# Antibody variants against a charged helical face of a GIY-YIG protein

A surface crowded with lysine, arginine and glutamate poses an awkward chemical problem: its charges are already well solvated, and a binder must repay the cost of any water it displaces. The site on this target, a GIY-YIG domain-containing protein, was such a surface, largely helical, with a few nonpolar and aromatic side chains among the charges.

Target sequence: MYFVYILECVDGTYYTGITNKLRNRIRRHQQGKGAKYTRGRLPVILRYIEICSGKSEALKREYQIKKMKRGEKEYLIKMFDKERMKNSVYPKEL

Starting antibody Fv: VH: QVQLVQSGAEVKKPGASVKVSCKASGYTFTVSRMNWVRQAPGQGLEWMGEIFANDGKAYYDEKFQGRVTMTRDTSISTAYMELSRLRSDDTAVYYCARPDLTSPIGLAYWGQGTTVTVSS VL: DIQMTQSPSFLSASVGDRVTITCRASQSIESYLAWYQQKPEKAPKRLIYKASTLDSGVPSRFSGSGSGTEFTLTISSLQPEDFATYYCQQDDSLTRTFGQGTKLEIK

All structures and binding effects described here were computed, not measured. Each mutant was built on the best design so far, the incumbent, and compared with it. Antibody residues are marked VH or VL, unmarked residues belong to the target, and numbering is sequential along each chain.

## CDR-L3 and the heavy-chain loops

VL S93->Q, in CDR-L3, decreased predicted affinity. The serine had only grazed target M79 and K82, and the glutamine mutant could not be placed reliably, so the contacts left the loss unexplained.

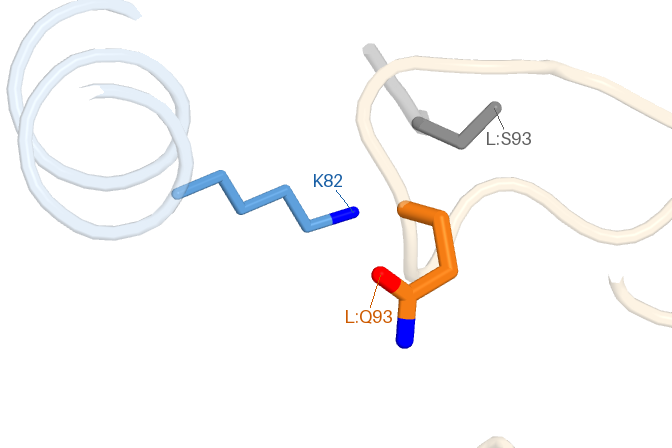
VL S93->Q beside K82, with the old side chain gray, the new one orange and the target blue. Here and below, any dashes link polar atoms that lie close in one sampled model; only those that persist from model to model count as bonds in the text.

VH D55->N/P104->N/I105->V underperformed the starting design in silico. In CDR-H3, VH P104 had rested against E72 and Y75, and VH I105 against Y75, while VH D55 in CDR-H2 had no stable partner. No dependable complex emerged. Poorer packing around Y75 was a plausible cause, though the edits could not be separated.

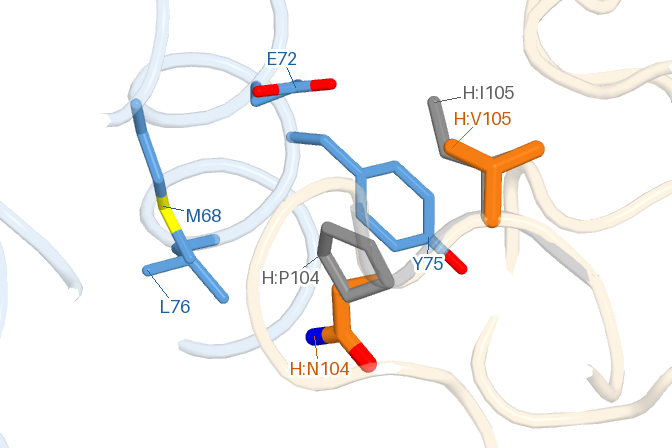
VH P104->N/I105->V laid onto the incumbent's pose, near target M68, E72, Y75 and L76.

With VH V31->L/N54->P/T102->I, predicted affinity increased greatly, and this mutant became the incumbent. Where VH T102 had met only Q64, isoleucine also reached K67 and M68. VH P54 gave up the asparagine's hydrogen bond to the I51 backbone, and VH L31 lost the valine's faint contact with E50 and E57. The added nonpolar packing in CDR-H3 seemed the likeliest contributor, but this mutant alone could not establish that.

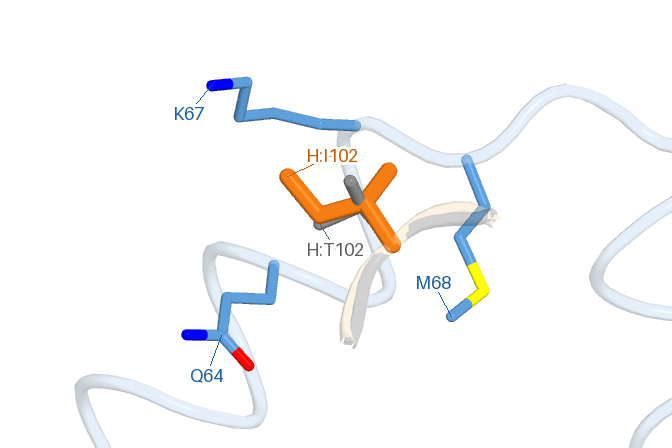
VH T102->I among target Q64, K67 and M68.

VH I102->N was predicted to be very harmful. Asparagine is close to isoleucine in size but ends in a polar amide, and no trustworthy binding geometry was found for it. This suggested that the patch formed by Q64, the hydrocarbon stem of K67 and M68 preferred a nonpolar partner.

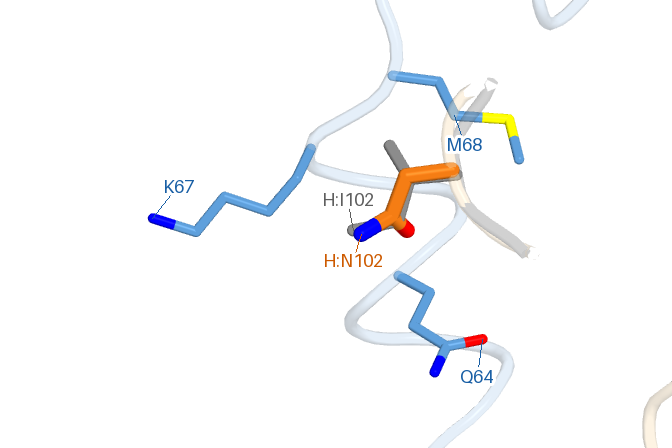
VH I102->N with target Q64, K67 and M68.

## The loops around target Y75 and E83

The predicted effect of VL Y32->K, in CDR-L1, was strongly negative. The tyrosine had lain against Y75 and K78. The mutant's placement was uncertain, but exchanging a broad ring for a positive charge beside a target lysine probably cost packing and added repulsion.

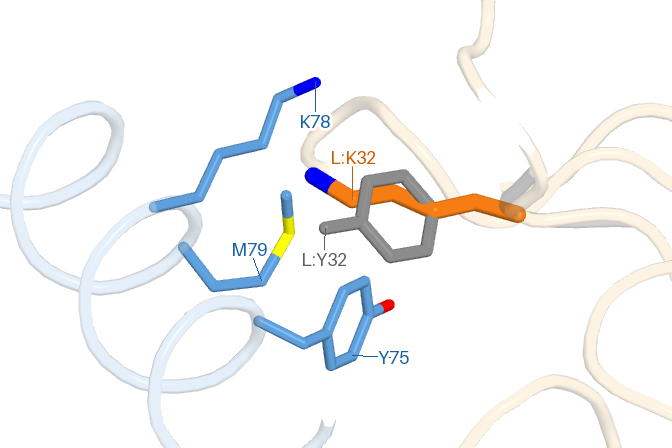
VL Y32->K overlaid on the incumbent's pose, with target Y75, K78 and M79.

VH R33->I, in CDR-H1, sharply decreased predicted affinity. The arginine had formed a salt bridge with E83, which isoleucine cannot do. The mutant gave no convincing complex, consistent with that charge pair acting as an anchor.

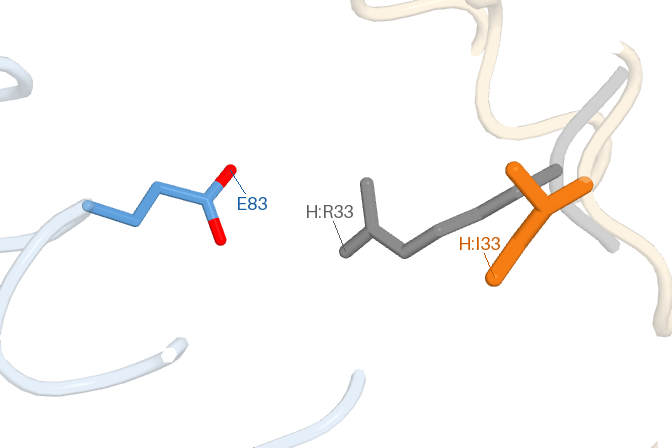
VH R33->I superposed on the incumbent's pose, facing target E83.

On its own, VH I105->V underperformed badly in silico. Valine is just one carbon smaller than the isoleucine that had touched Y75, yet the antibody could no longer be positioned with confidence. The extra reach apparently mattered, which may also help explain the earlier triple mutant containing this edit.

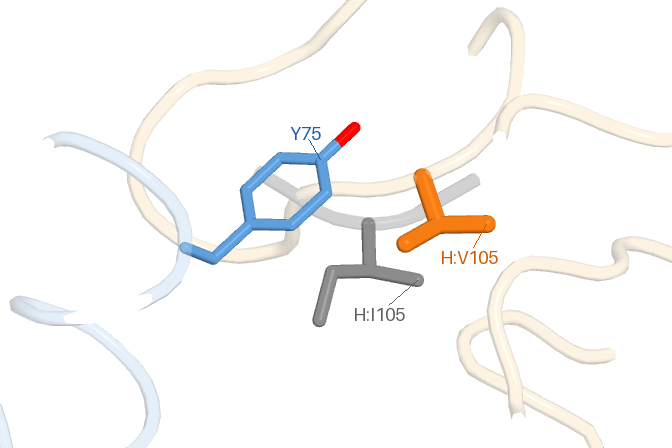
VH I105->V next to target Y75.

VH A53->T/L101->F/I105->P had a large negative predicted effect. VH L101 had leaned on Q64 and hydrogen-bonded through its backbone to R61, whereas VH A53 had no persistent contact. Proline may have disturbed both the shape of CDR-H3 and its contact with Y75, but without a reliable structure or separate edits, blame could not be assigned.

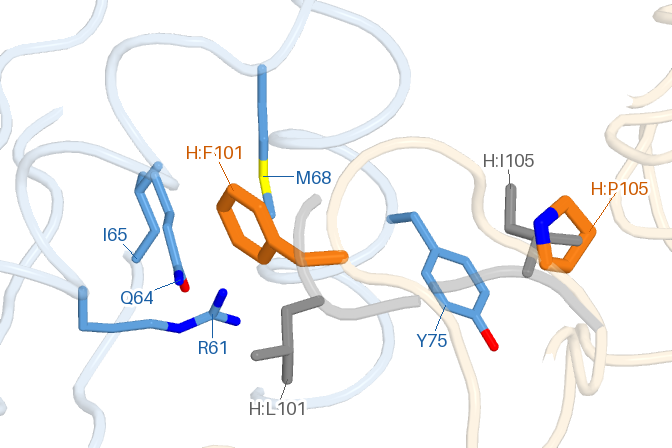
VH L101->F/I105->P laid onto the incumbent's pose, with target R61, Q64, I65, M68 and Y75.

Combining VH R33->Y with VL Y32->W/D92->E was predicted to be highly harmful. It removed the charge paired with E83, enlarged the ring beside Y75 and K78, and lengthened an aspartate that had formed salt bridges with K78 and K82. Any of these could have been costly, and the new contacts remained unresolved.

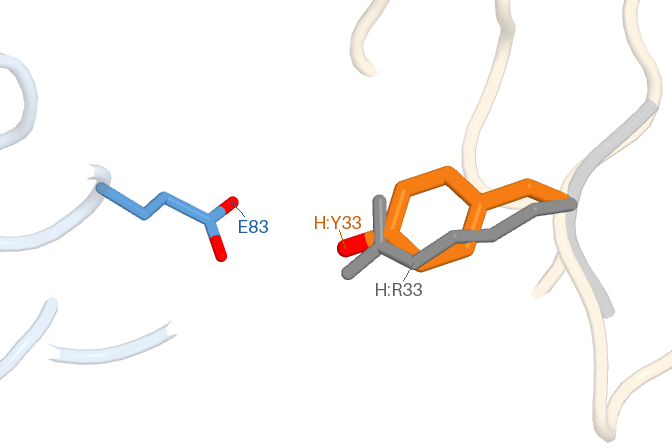
VH R33->Y overlaid on the incumbent's pose, near target E83.

## CDR-H2 and CDR-H1

VH F52->R increased predicted affinity and was carried forward. The phenylalanine in CDR-H2 had sat against E50. Arginine instead lay along E83 and Y90, making a salt bridge to the first and a hydrogen bond to the second. Its charged, hydrogen-donating tip seemed to suit this polar corner better than a plain ring.

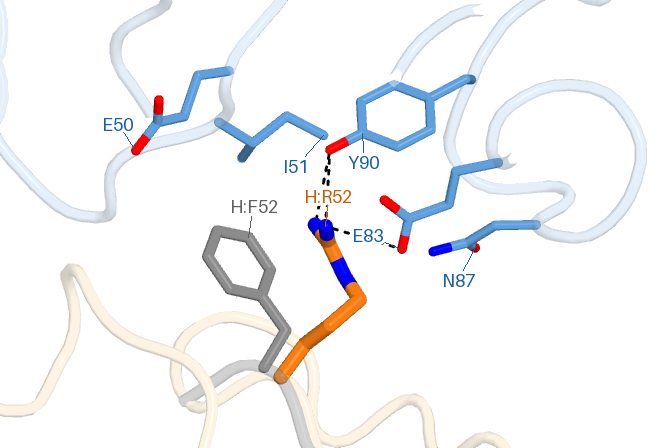
VH F52->R among target E50, I51, E83, N87 and Y90.

VH T28->R was predicted to be harmful. In the incumbent, this CDR-H1 threonine hydrogen-bonded to K60. Arginine gained a salt bridge to E57 but brought its positive charge close to K60, and VH L31 lost contact with R61. The new ion pair apparently did not repay those costs.

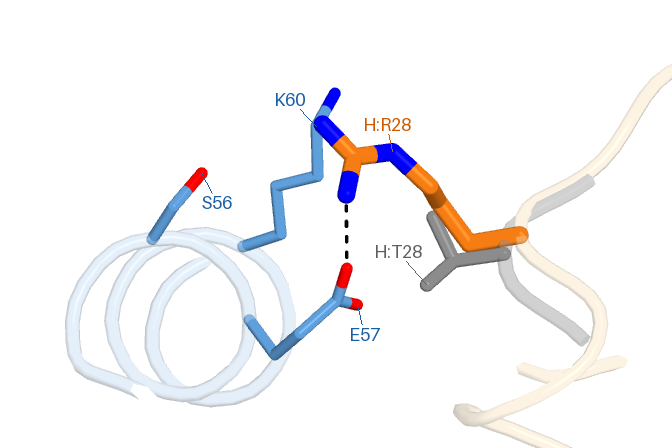
VH T28->R beside target S56, E57 and K60.

The VH L31->F mutant outperformed the incumbent in silico and replaced it. By this stage the leucine had settled against E57 and R61, and phenylalanine kept both while extending to K60 and Q64. A flat ring can cover the hydrocarbon stems of long polar residues while leaving their tips in water, which probably helped here. VH K57 also gained a hydrogen bond to the K86 backbone.

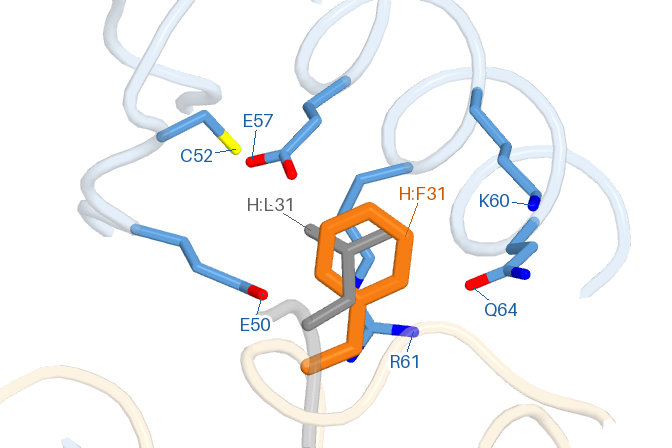
VH L31->F with target E50, C52, E57, K60, R61 and Q64.

## The light chain along the target lysines

Predicted affinity decreased steeply with VL L94->N. This CDR-L3 leucine had nestled against K82, E83 and K86, whereas asparagine only brushed the lysines. CDR-H2 also loosened, with VH R52 losing its packing against Y90 and VH K57 its contacts with K86 and N87. Here too, charged target residues seemed to offer a surface for nonpolar packing.

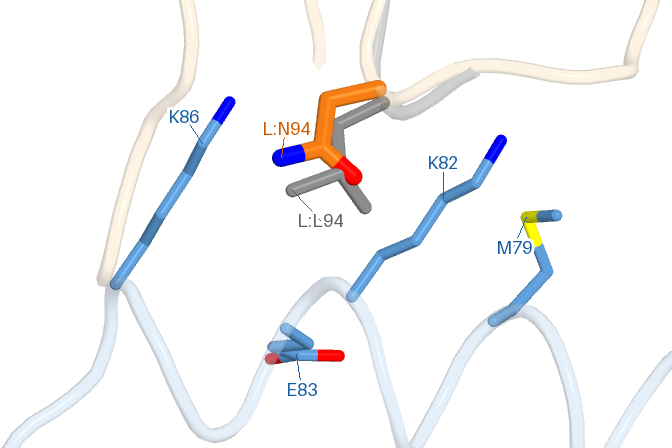
VL L94->N against target M79, K82, E83 and K86.

The charge reversal VL E30->K, in CDR-L1, had a strongly negative predicted effect. The glutamate's salt bridge to K78 disappeared, and lysine found no lasting partner, as expected for like charges. CDR-L3 picked up contacts with K78 and M79, but CDR-H2 lost others with E83, K86 and N87.

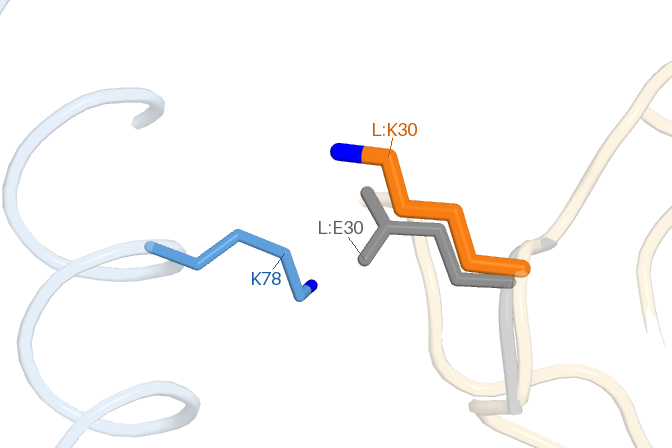
VL E30->K opposite target K78.

VH P104->I together with VL Y32->F/L94->F underperformed in silico. VH I104 added M68 and L76 to the proline's partners, VL F94 kept those of the leucine, and VL K50 gained a salt bridge to E72. Against that, VL F32 retained Y75 but lost K78, and VH K57 came away from N87. The losses may have outweighed the gains, though no single edit could be held responsible.

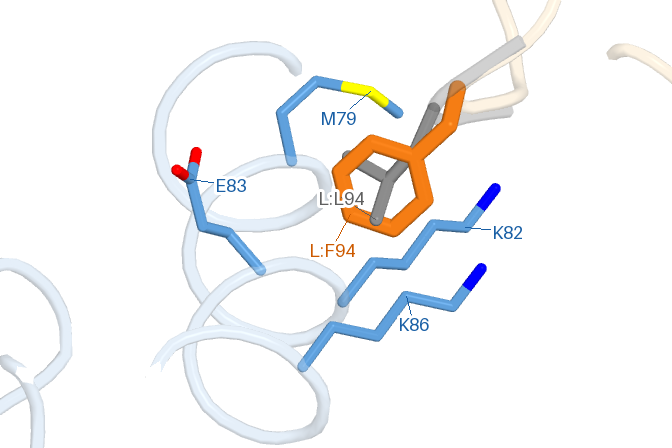
VL L94->F with target M79, K82, E83 and K86.

## CDR-H3 around target Q64

VH I102->D was predicted to be severely harmful. Isoleucine had been seated on K67 and M68, but aspartate merely skimmed Q64, M68 and E72, and hydrogen bonds from VH T28, VH D55 and VH K57 were lost. No salt bridge to K67 formed. Like the asparagine mutant, this pointed to a need for hydrocarbon, even beside a lysine.

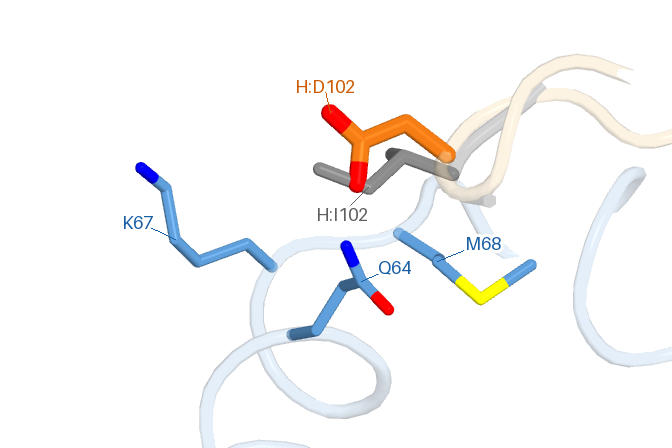
VH I102->D near target Q64, K67 and M68.

VH L101->Y greatly decreased predicted affinity. Tyrosine preserved both the backbone hydrogen bond to R61 and the packing against Q64, so the contacts did not account for the result.

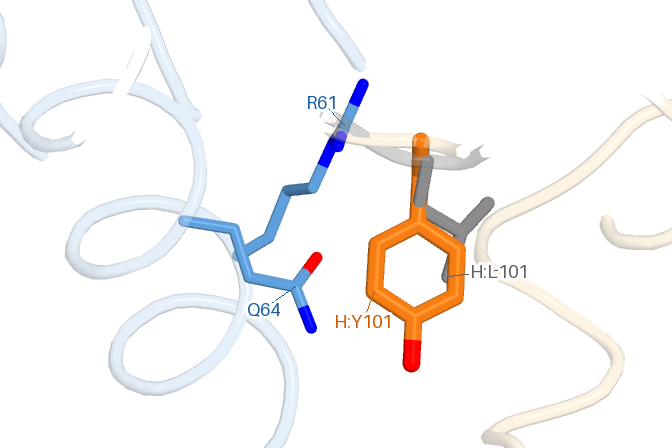
VH L101->Y beside target R61 and Q64.

## The whole interface

The best design carried VH V31->F/F52->R/N54->P/T102->I with an unchanged VL. It far outperformed the starting design in silico, and its interface was predicted with confidence.

Final sequence: VH: QVQLVQSGAEVKKPGASVKVSCKASGYTFTFSRMNWVRQAPGQGLEWMGEIRAPDGKAYYDEKFQGRVTMTRDTSISTAYMELSRLRSDDTAVYYCARPDLISPIGLAYWGQGTTVTVSS VL: DIQMTQSPSFLSASVGDRVTITCRASQSIESYLAWYQQKPEKAPKRLIYKASTLDSGVPSRFSGSGSGTEFTLTISSLQPEDFATYYCQQDDSLTRTFGQGTKLEIK

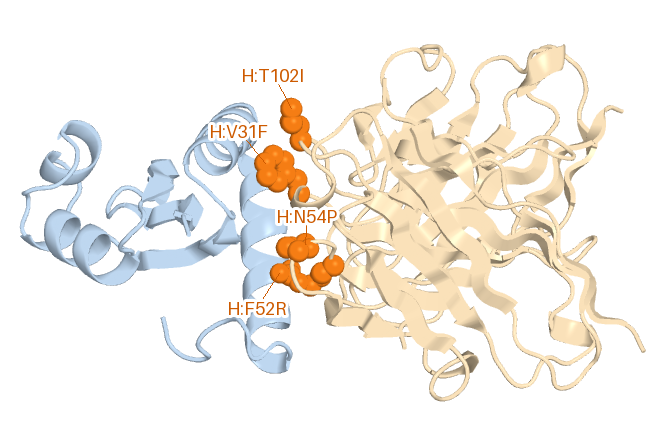
The final complex, with the target pale blue, the binder pale orange and side chains that differ from the start as orange spheres.

The predictions favored nonpolar packing on this charged face: isoleucine at VH 102 against K67 and M68, phenylalanine at VH 31 across E57, K60, R61 and Q64, and leucine at VL 94 along K82, E83 and K86. Around Y75, they favored keeping VH I105 and the ring of VL Y32. VH P104 also lay there, but was changed only alongside other residues.

For charge pairing, they favored arginines at VH 33 and VH 52 facing E83, and glutamate at VL 30 facing K78. VL D92 paired with K78 as well, though its contribution was never isolated.

They argued against polar side chains at VH 102 and VL 94, lysine at VL 30 or VL 32 near K78, and arginine at VH 28 near K60. Fit appeared to matter even within CDR-H3's nonpolar stretch, where the predictions favored leucine over tyrosine at VH 101 and isoleucine over the shorter valine at VH 105.